# Minibinder design against a lipoyl-binding domain-containing protein

The target is a lipoyl-binding domain-containing protein from Bacillota.

Target sequence: MEKKLLMPKLRPEMEKAVLCAWLKEVGDEIKSGEPVYEIETDKVVTQVESSYDGVLKSKLYEEGDTVDVLLPVALVEEKQEAV

Starting binder sequence: DMTEEEVRANFERVAAQMSPGQREHFASLYEMMKRAMEELGSPREVARRLREGASPGEAAVLKDPFVKRFLMRNILQYQWREERRRAQQ

In silico complex, binder last:
């Protein structure tokens, strides 16, 4: 099942952030709680963690892009239930 | 904004655990970044130039999150300075 990792809204006044670094590559396995990318806002770098177990399916932005909060940044193919 | 002294100190901090060869690659990336910032108009394009132009040794260094953070902060500071300068014209 496809899941979205969003640009987080870390504070009420936050409208956007810069995608500073990808910490995973497409095809990498990801565990819930694991950092996937880093963002910068107001000169503070924050790691964005996955809420899902799965595989990084796609990156929707490149390092250096400014992204509005709550927009999708990455797609994760969530692990299916065991058979 | 970072001063030249702060930039130098941060470079040395990131480089502290590098081999001499890795350090040389890191310095090369930093110089490539500075050249790209003068030529290109966006942080995305500068970051892409570094990834696409990196030698194998430089590419390995560029995977380090501390290297990525150092470079991106410099790129963003340059962009902010340029935006302020243009707005004053």
């Amino acid at each position: 099942m496809e899941k979205k990792l969003l640009m987080p809204k870390l504070r009420p006044e936050m409208e956007k952030a810069v995608l500073c670094a990808w910490l995973k590559e497409v095809g990498d396995e990801i565990k819930s709680g694991e950092p996937v990318y880093e963002i910068e806002t107001d000169k503070v770098v924050t790691q964005v963690e996955s809420s899902y177990d799965g595989v990084l399916k796609s990156k929707l932005y490149e390092e250096g892009d400014t992204v509005d909060v709550l927009l999708p940044v990455a797609l994760v193919e969530e692990k299916q239930e065991a058979v | 904004d970072m001063t030249e002294e702060e930039v130098r100190a941060n470079f040395e901090r990131v480089a502290a655990q590098m081999s001499p060869g890795q350090r040389e690659h890191f310095a090369s990336l930093y110089e490539m970044m500075k050249r790209a910032m003068e030529e290109l108009g966006s942080p995305r394009e500068v970051a892409r130039r570094l990834r696409e132009g990196a030698s194998p040794g430089e590419a390995a260094v560029l995977k380090d999150p501390f290297v990525k953070r150092f470079l991106m902060r410099n790129i963003l500071q340059y962009q902010w300075r340029e935006e302020r300068r243009r707005a004053q014209q």

All structures and outcomes here come from computational predictions of the interface, and none from measurement.

## Step 1: Arg69→Ile and Arg73→Ile

Both arginines sit on the binder's helix 5. Arg69 forms a salt bridge with target Glu38 and rests against Val45, while Arg73 pairs with target Glu40 and hydrogen-bonds to the backbone of Lys43.

The predicted effect on affinity is strongly detrimental, and the starting design remains the parent sequence. The variant cannot be placed reliably on the target. Removing two positive charges opposite neighboring glutamates is a likely cause, though the two edits may not matter equally.

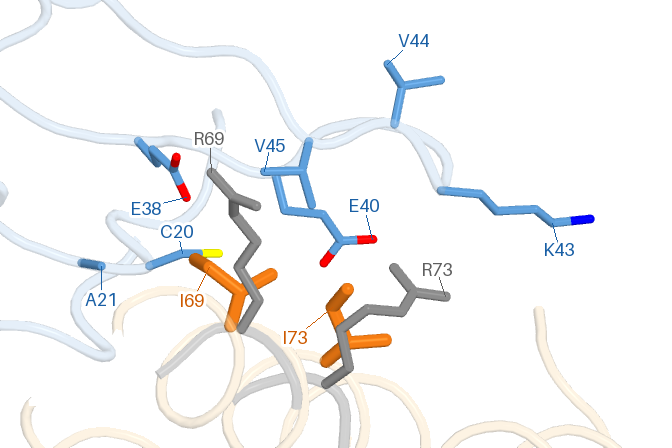
Arg69→Ile and Arg73→Ile near target Glu38, Glu40, Lys43 and Val45, with old side chains in gray, new ones in orange and target residues in blue. Throughout, dashed lines are the polar contacts of just the one model drawn; the description keeps to bonds found in a majority of the models.

## Step 2: Arg44→Leu and Lys68→Tyr

Binder Arg44, on helix 3, lies against target Glu62 and Asp65 and forms a salt bridge with the latter. Binder Lys68, on helix 5, touches target Ala21, hydrogen-bonds to the Trp22 backbone and pairs with Glu63.

With these edits, affinity will probably fall sharply, so neither is kept. No dependable model of the complex emerges. Leucine and tyrosine are uncharged, which presumably leaves the target's acidic stretch short of partners.

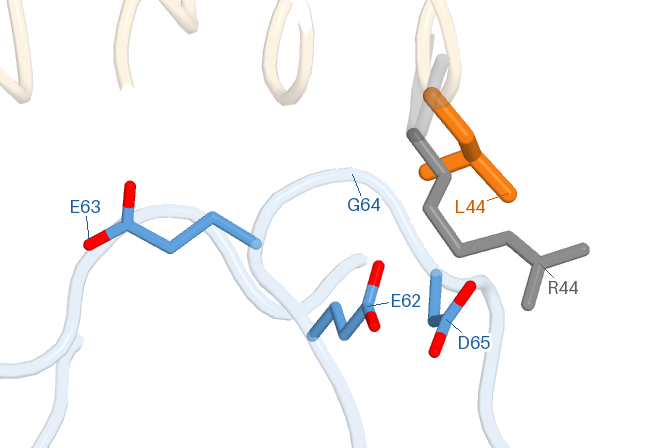
Arg44→Leu beside target Glu62 and Asp65, with the variant overlaid on the earlier design's pose.

## Step 3: Arg48→Glu and Leu76→Phe

Arg48, on the binder's helix 3, forms a salt bridge with target Glu62. Leu76, on helix 5, sits against target Val18 and Glu40.

The pair is expected to weaken binding greatly and is discarded. The binder's position becomes uncertain. Glu48 would put a negative charge opposite another, and a phenyl ring may not suit the space that leucine fills.

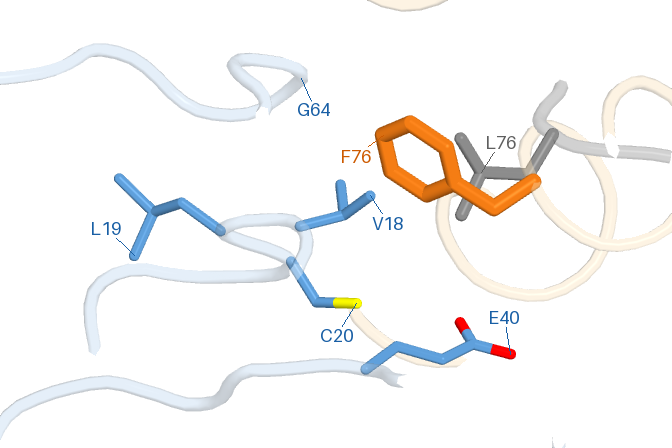
Leu76→Phe near target Val18, Cys20 and Glu40.

## Step 4: Asp1→Leu and Arg44→Met

Asp1, in the binder's N-terminal loop, pairs with target Lys43. Binder Arg44 supplies the salt bridge to target Asp65.

For predicted binding, these edits are very harmful, and the parent sequence stands. No convincing binding mode is found. Methionine has much of arginine's reach but none of its charge, and leucine cannot pair with lysine, so the loss of either salt bridge could be responsible.

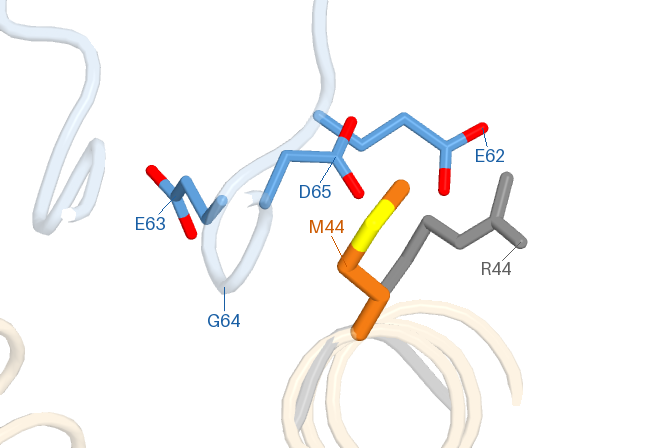
Arg44→Met near target Glu62 and Asp65, superimposed on the earlier design's pose.

## Step 5: Glu39→Gly and Arg44→Lys

Binder Glu39, on helix 2, has no lasting contact with the target. Binder Arg44 lies across target Glu62 and Asp65, pairing with Asp65.

The best guess is that these edits weaken binding, and they are dropped. Lys44 keeps the salt bridge and also touches target Gly64, while Gly39 stays off the interface. However, binder Ala47 and Arg51 both lose hold of target Glu63. Helix 3 may sit differently with lysine, or the flexible glycine may unsettle helix 2.

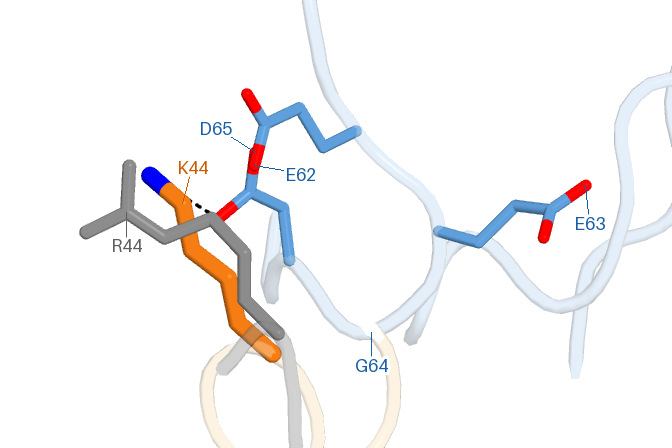
Arg44→Lys beside target Glu62, Gly64 and Asp65.

## Step 6: Arg48→Gln and Arg69→Met

Binder Arg48 pairs with target Glu62. Binder Arg69 pairs with target Glu38 and leans on Val45.

The computed effect on affinity is severely detrimental, so both arginines stay. The modelled complex is too uncertain to give contacts. Glutamine can still hydrogen-bond and methionine could still cover a valine, but neither offsets a glutamate's charge, which probably matters at one or both sites.

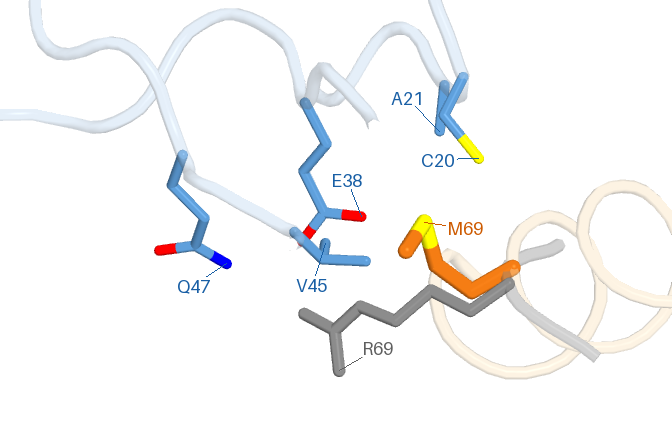
Arg69→Met near target Glu38, Val45 and Gln47.

## Step 7: Ala60→Glu and Trp80→Arg

Ala60, on the binder's helix 4, makes no regular contact with the target. Trp80, on helix 5, rests against target Lys43.

With these edits, affinity will probably increase, and the variant becomes the parent sequence. Arg80 forms a salt bridge with target Glu40, while Glu60 remains off the interface. Binder Arg51 loses its bridge to target Glu63, and binder Arg73 loses its hydrogen bond to the target Lys43 backbone. The new charge pair plausibly outweighs those losses, although a contribution from Glu60 cannot be excluded.

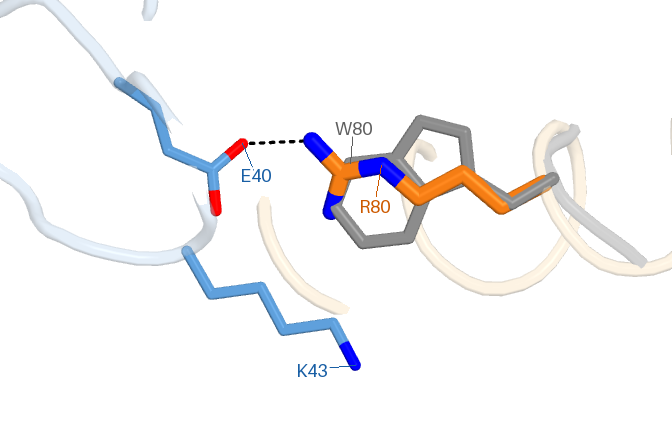
Trp80→Arg beside target Glu40 and Lys43.

## Step 8: Asp1→Asn and Arg44→His

Binder Asp1 pairs with target Lys43. In this parent sequence, Arg44 touches target Glu62, Gly64 and Asp65, with a salt bridge to Asp65.

These edits are expected to weaken binding substantially and are not adopted. Asn1 no longer holds the target. His44 still touches Glu62 but offers Asp65 only a hydrogen bond. Histidine is shorter than arginine and mostly neutral, so the variant gives up charge pairing at both sites, which likely accounts for the drop.

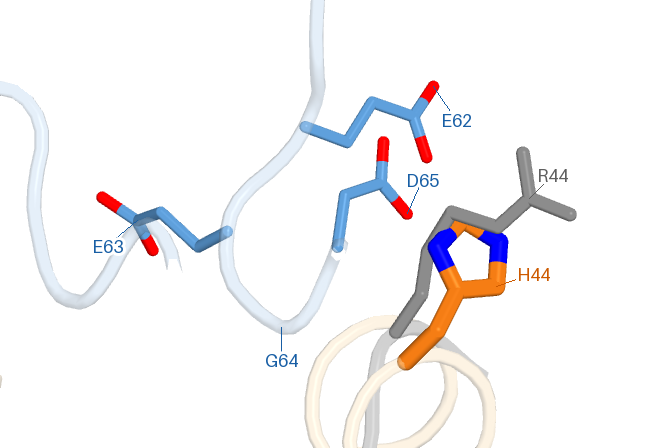
Arg44→His next to target Glu62 and Asp65.

## Step 9: Arg44→Val and Lys68→Arg

Binder Arg44 pairs with target Asp65. Binder Lys68 reaches target Ala21, the Trp22 backbone and Glu63.

In the prediction, the pair is very harmful to binding, and the parent sequence is retained. The variant finds no well-defined position on the target. Valine is short, uncharged and poorly suited to helices, which could be explanation enough. Arg68 preserves the charge, but its own effect cannot be separated here.

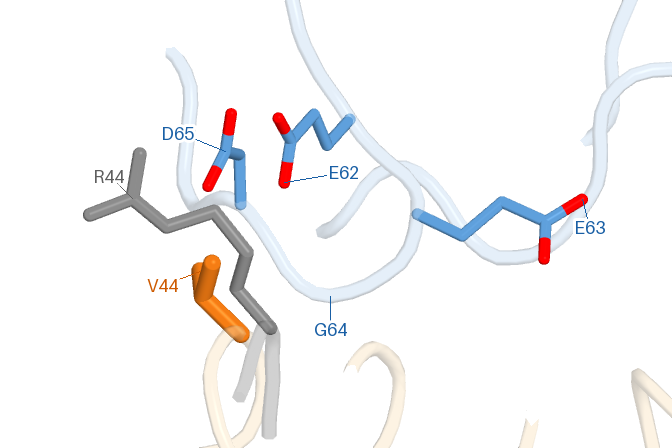
Arg44→Val near target Glu62, Gly64 and Asp65.

## Step 10: Met37→Ser and Gln79→Phe

Met37 is on the binder's helix 2 and Gln79 on helix 5. Neither touches the target consistently.

The expectation is that these edits strengthen binding, and both pass into the parent sequence. Ser37 and Phe79 also stay off the target, so the contacts do not explain the gain. A change in the binder's own packing is one possibility.

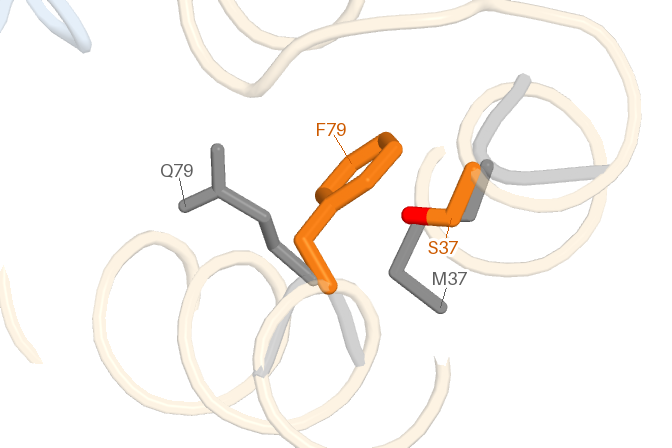
Met37→Ser and Gln79→Phe, with no target residue close enough to be drawn.

## Step 11: Pro43→Leu and Arg80→Lys

Pro43, on the binder's helix 3, sits against target Gly64. Binder Arg80 pairs with target Glu40.

The modelled effect on affinity is strongly detrimental, and neither edit is carried forward. No trustworthy placement results. Glycine allows a close approach that the larger leucine may obstruct. Lysine keeps the positive charge but may be too short to pair with Glu40 as arginine does.

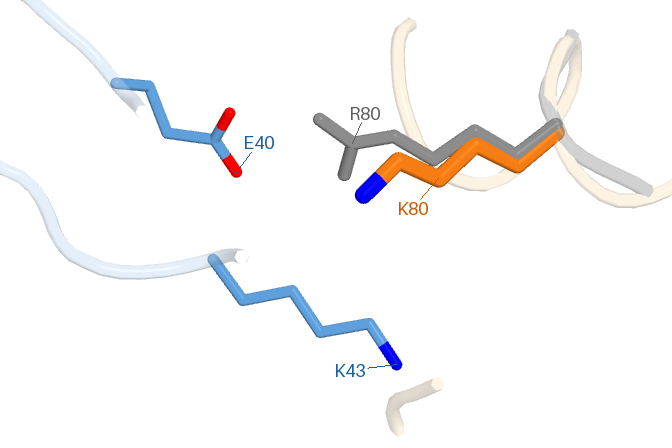
Arg80→Lys near target Glu40 and Lys43, laid over the earlier design's pose.

## Step 12: Phe66→Ala and Arg73→Met

Both residues are on the binder's helix 5. Phe66 has no steady contact with the target, and by this point neither does Arg73.

Following these edits, affinity will probably increase, making this variant the parent sequence. Met73 settles against target Glu40 and Lys43, while Ala66 stays off the interface. With binder Arg80 now pairing with Glu40, a charge at position 73 may be redundant, and a flexible nonpolar chain can cover the aliphatic parts of both target residues. This suggests that Arg69 was the costlier loss in step 1, though isoleucine and the background differ there. Ala66 may share the credit.

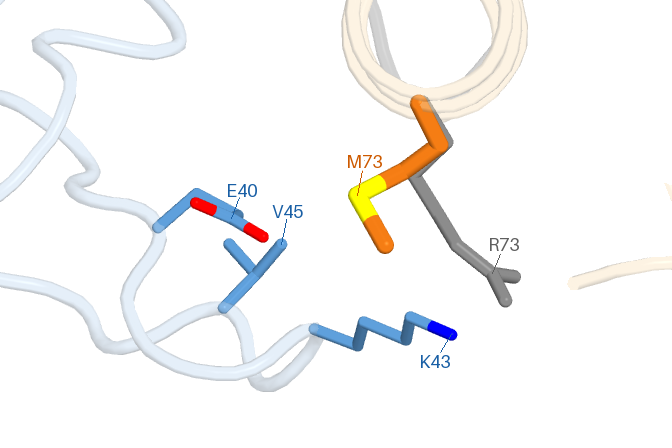
Arg73→Met beside target Glu40, Lys43 and Val45.

## Step 13: Ala47→Leu and Met72→Tyr

Ala47, on the binder's helix 3, touches target Glu63. Met72, on helix 5, fits against target Cys20, Glu63 and Gly64.

The edits are expected to weaken binding severely, so the parent sequence is unchanged. The prediction settles on no clear arrangement of the two proteins. Both replacements add bulk around Glu63, and crowding there could keep the helices from seating.

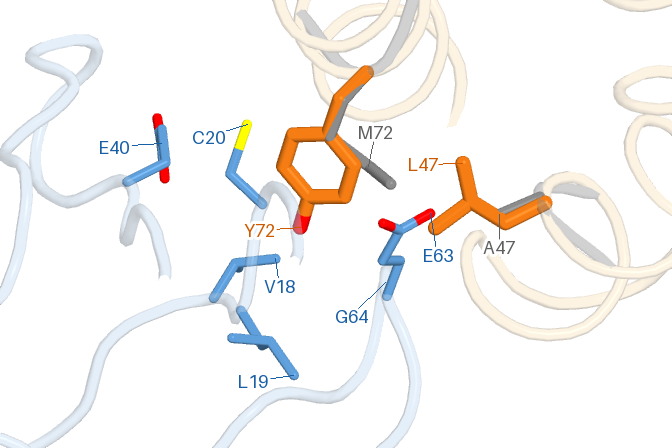
Met72→Tyr and Ala47→Leu near target Cys20, Glu63 and Gly64, overlaid on the earlier design's pose.

## Step 14: Met72→Glu and Leu76→Val

Binder Met72 covers target Cys20, Glu63 and Gly64. One turn along the helix, Leu76 meets target Val18 and Glu40.

For computed binding, this pair is highly damaging and is set aside. The complex is not predicted with any certainty. Glu72 would bring a negative charge onto a partly nonpolar patch next to Glu63, and valine may fall short of the surface that leucine reaches.

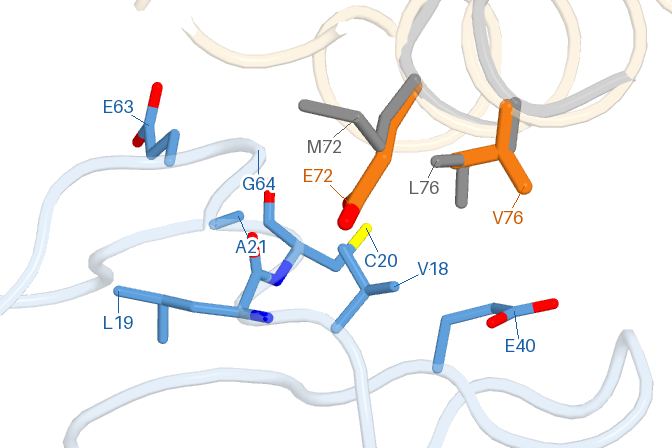
Met72→Glu and Leu76→Val near target Val18, Cys20, Glu40 and Glu63, superimposed on the earlier design's pose.

## Step 15: Lys68→Arg and Leu76→Met

Binder Lys68 contacts target Ala21, the Trp22 backbone and Glu63. Binder Leu76 lies against target Val18 and Glu40.

The best guess is that these edits greatly weaken binding, and they are not kept. Arg68 retains the hydrogen bond and salt bridge and lies along Glu63, but leaves Ala21. Met76 touches the same residues as leucine. Elsewhere, binder Arg44 gains contact with target Gly64 and binder Arg80 with target Lys43, while Ala47 and Met73 lose their target contacts. The new shapes may shift the binder enough to loosen its packing, even though charge and polarity are conserved.

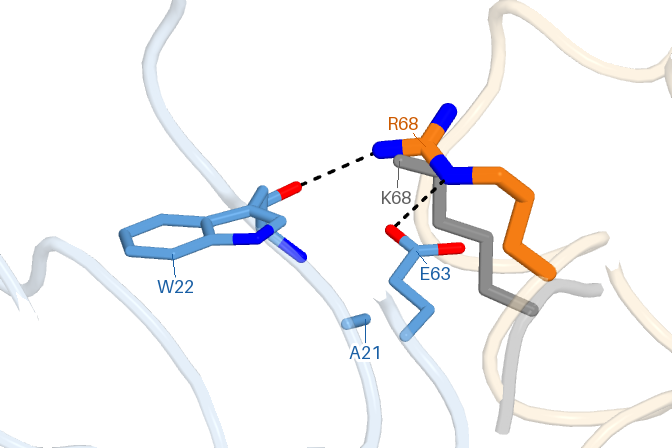
Lys68→Arg beside target Ala21, Trp22 and Glu63.

## Step 16: Met73→Glu and Leu76→Tyr

Binder Met73 rests on target Glu40 and Lys43, and binder Leu76 on target Val18 and Glu40.

The predicted effect on affinity is heavily detrimental, so both edits are dropped. No reliable bound structure is obtained. Glu73 might attract Lys43, but it would also face the negative charge of Glu40. Tyrosine, like phenylalanine earlier, may be too bulky for position 76.

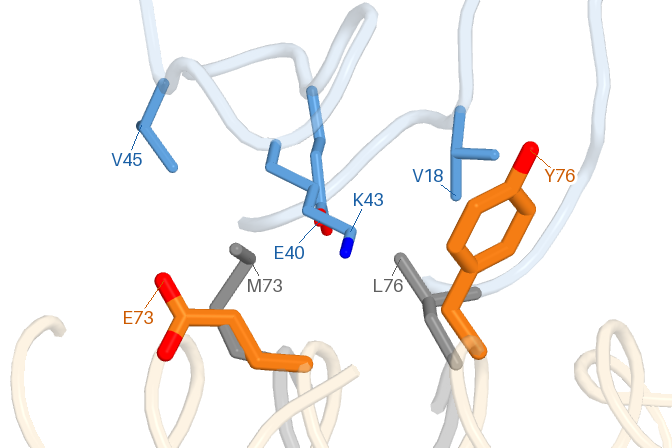
Met73→Glu and Leu76→Tyr near target Val18, Glu40 and Lys43.

## Step 17: Gly41→Ser and Ala87→Arg

Gly41 lies in a binder loop, and Ala87 near the end of helix 5. Neither makes lasting contact with the target.

With these edits, affinity will probably stay about the same, and the parent sequence is kept. The new residues also remain off the interface, and the only contact gained is between binder Arg44 and target Gly64. An extra positive charge apparently offers little when it has no partner on the target.

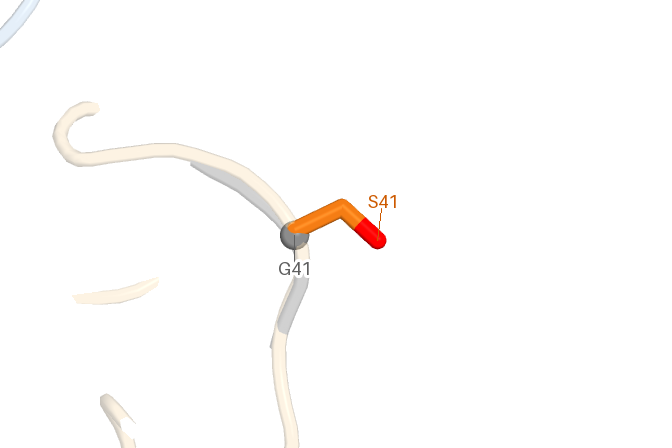
Gly41→Ser, with no target residue near enough to appear.

## Step 18: Ala47→Lys and Arg48→Gln

On the binder's helix 3, Ala47 touches target Glu63 and Arg48 pairs with target Glu62.

These edits are expected to weaken binding markedly and are discarded. Lys47 lies against Glu63 and forms a salt bridge with it, while Gln48 only grazes Glu62. Target Glu63 already pairs with binder Lys68, so another partner may not make up for the bridge lost at Glu62. Lysine's bulk could also be a problem.

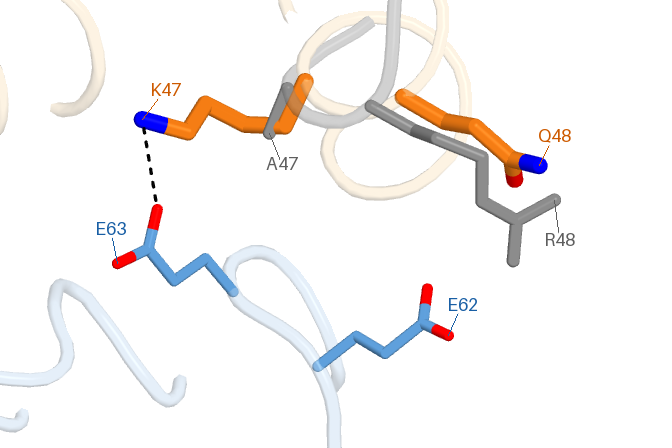
Ala47→Lys and Arg48→Gln beside target Glu62 and Glu63.

## Step 19: Lys68→Tyr and Leu76→Met

Binder Lys68 touches target Ala21, hydrogen-bonds to the Trp22 backbone and pairs with Glu63. Binder Leu76 contacts target Val18 and Glu40.

For predicted binding, the pair is very harmful, and the parent sequence stands. The binder's placement is again unresolved. Met76 still allows a defined complex alongside Arg68 in step 15, which suggests that the uncharged, rigid tyrosine is the more disruptive choice at position 68.

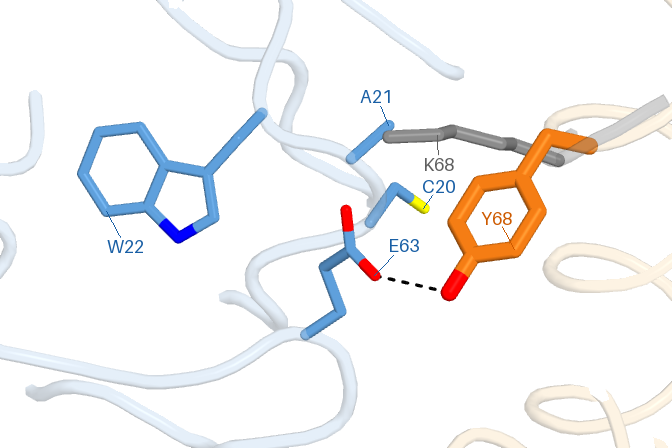
Lys68→Tyr near target Ala21, Trp22 and Glu63.

## Final design

The best design comes from step 12 and carries Met37→Ser, Ala60→Glu, Phe66→Ala, Arg73→Met, Gln79→Phe and Trp80→Arg. It is predicted to bind far better than the starting design, and its interface is modelled with confidence.

Final binder sequence: DMTEEEVRANFERVAAQMSPGQREHFASLYEMMKRASEELGSPREVARRLREGASPGEAEVLKDPAVKRFLMMNILQYFRREERRRAQQ

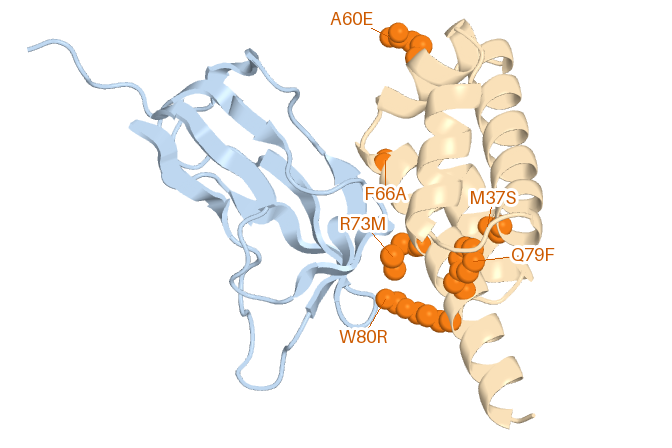
The whole final complex, with the target in pale blue, the binder in pale orange and side chains that differ from the start as orange spheres.

## What the target wants from a binder

The predictions favor positive side chains placed directly opposite the target's acidic residues. On the binder's helix 3, Arg44 pairs with target Glu62 and Asp65, Arg48 with Glu62, and Arg51 with Glu62 and Glu63. On helix 5, Lys68 pairs with target Glu63 and hydrogen-bonds to the Trp22 backbone, Arg69 pairs with Glu38, and Arg80 with Glu40. Binder Asp1 supplies the opposite charge for target Lys43.

Among these charges, the models favor nonpolar residues of closely matched size. Binder Met72 covers target Cys20 and Gly64, Leu76 meets Val18, and Met73 lies across Glu40 and Lys43. Compact residues suit the close approaches, with binder Pro43 at target Gly64 and Ala47 at Glu63. Binder Pro65, which is never edited, rests on target Leu23.

The predictions disfavor removing an engaged salt bridge, placing glutamate at binder positions 48, 72 or 73, and adding bulk at 43, 47, 72 or 76. Even variants that swap arginine and lysine at 44, 68 or 80 fare worse. The favored exception to keeping a charge is Arg73→Met, made once that arginine has lost its contacts. Because every step combines two edits, these preferences are inferences, and the case for any single residue is less certain than the overall pattern.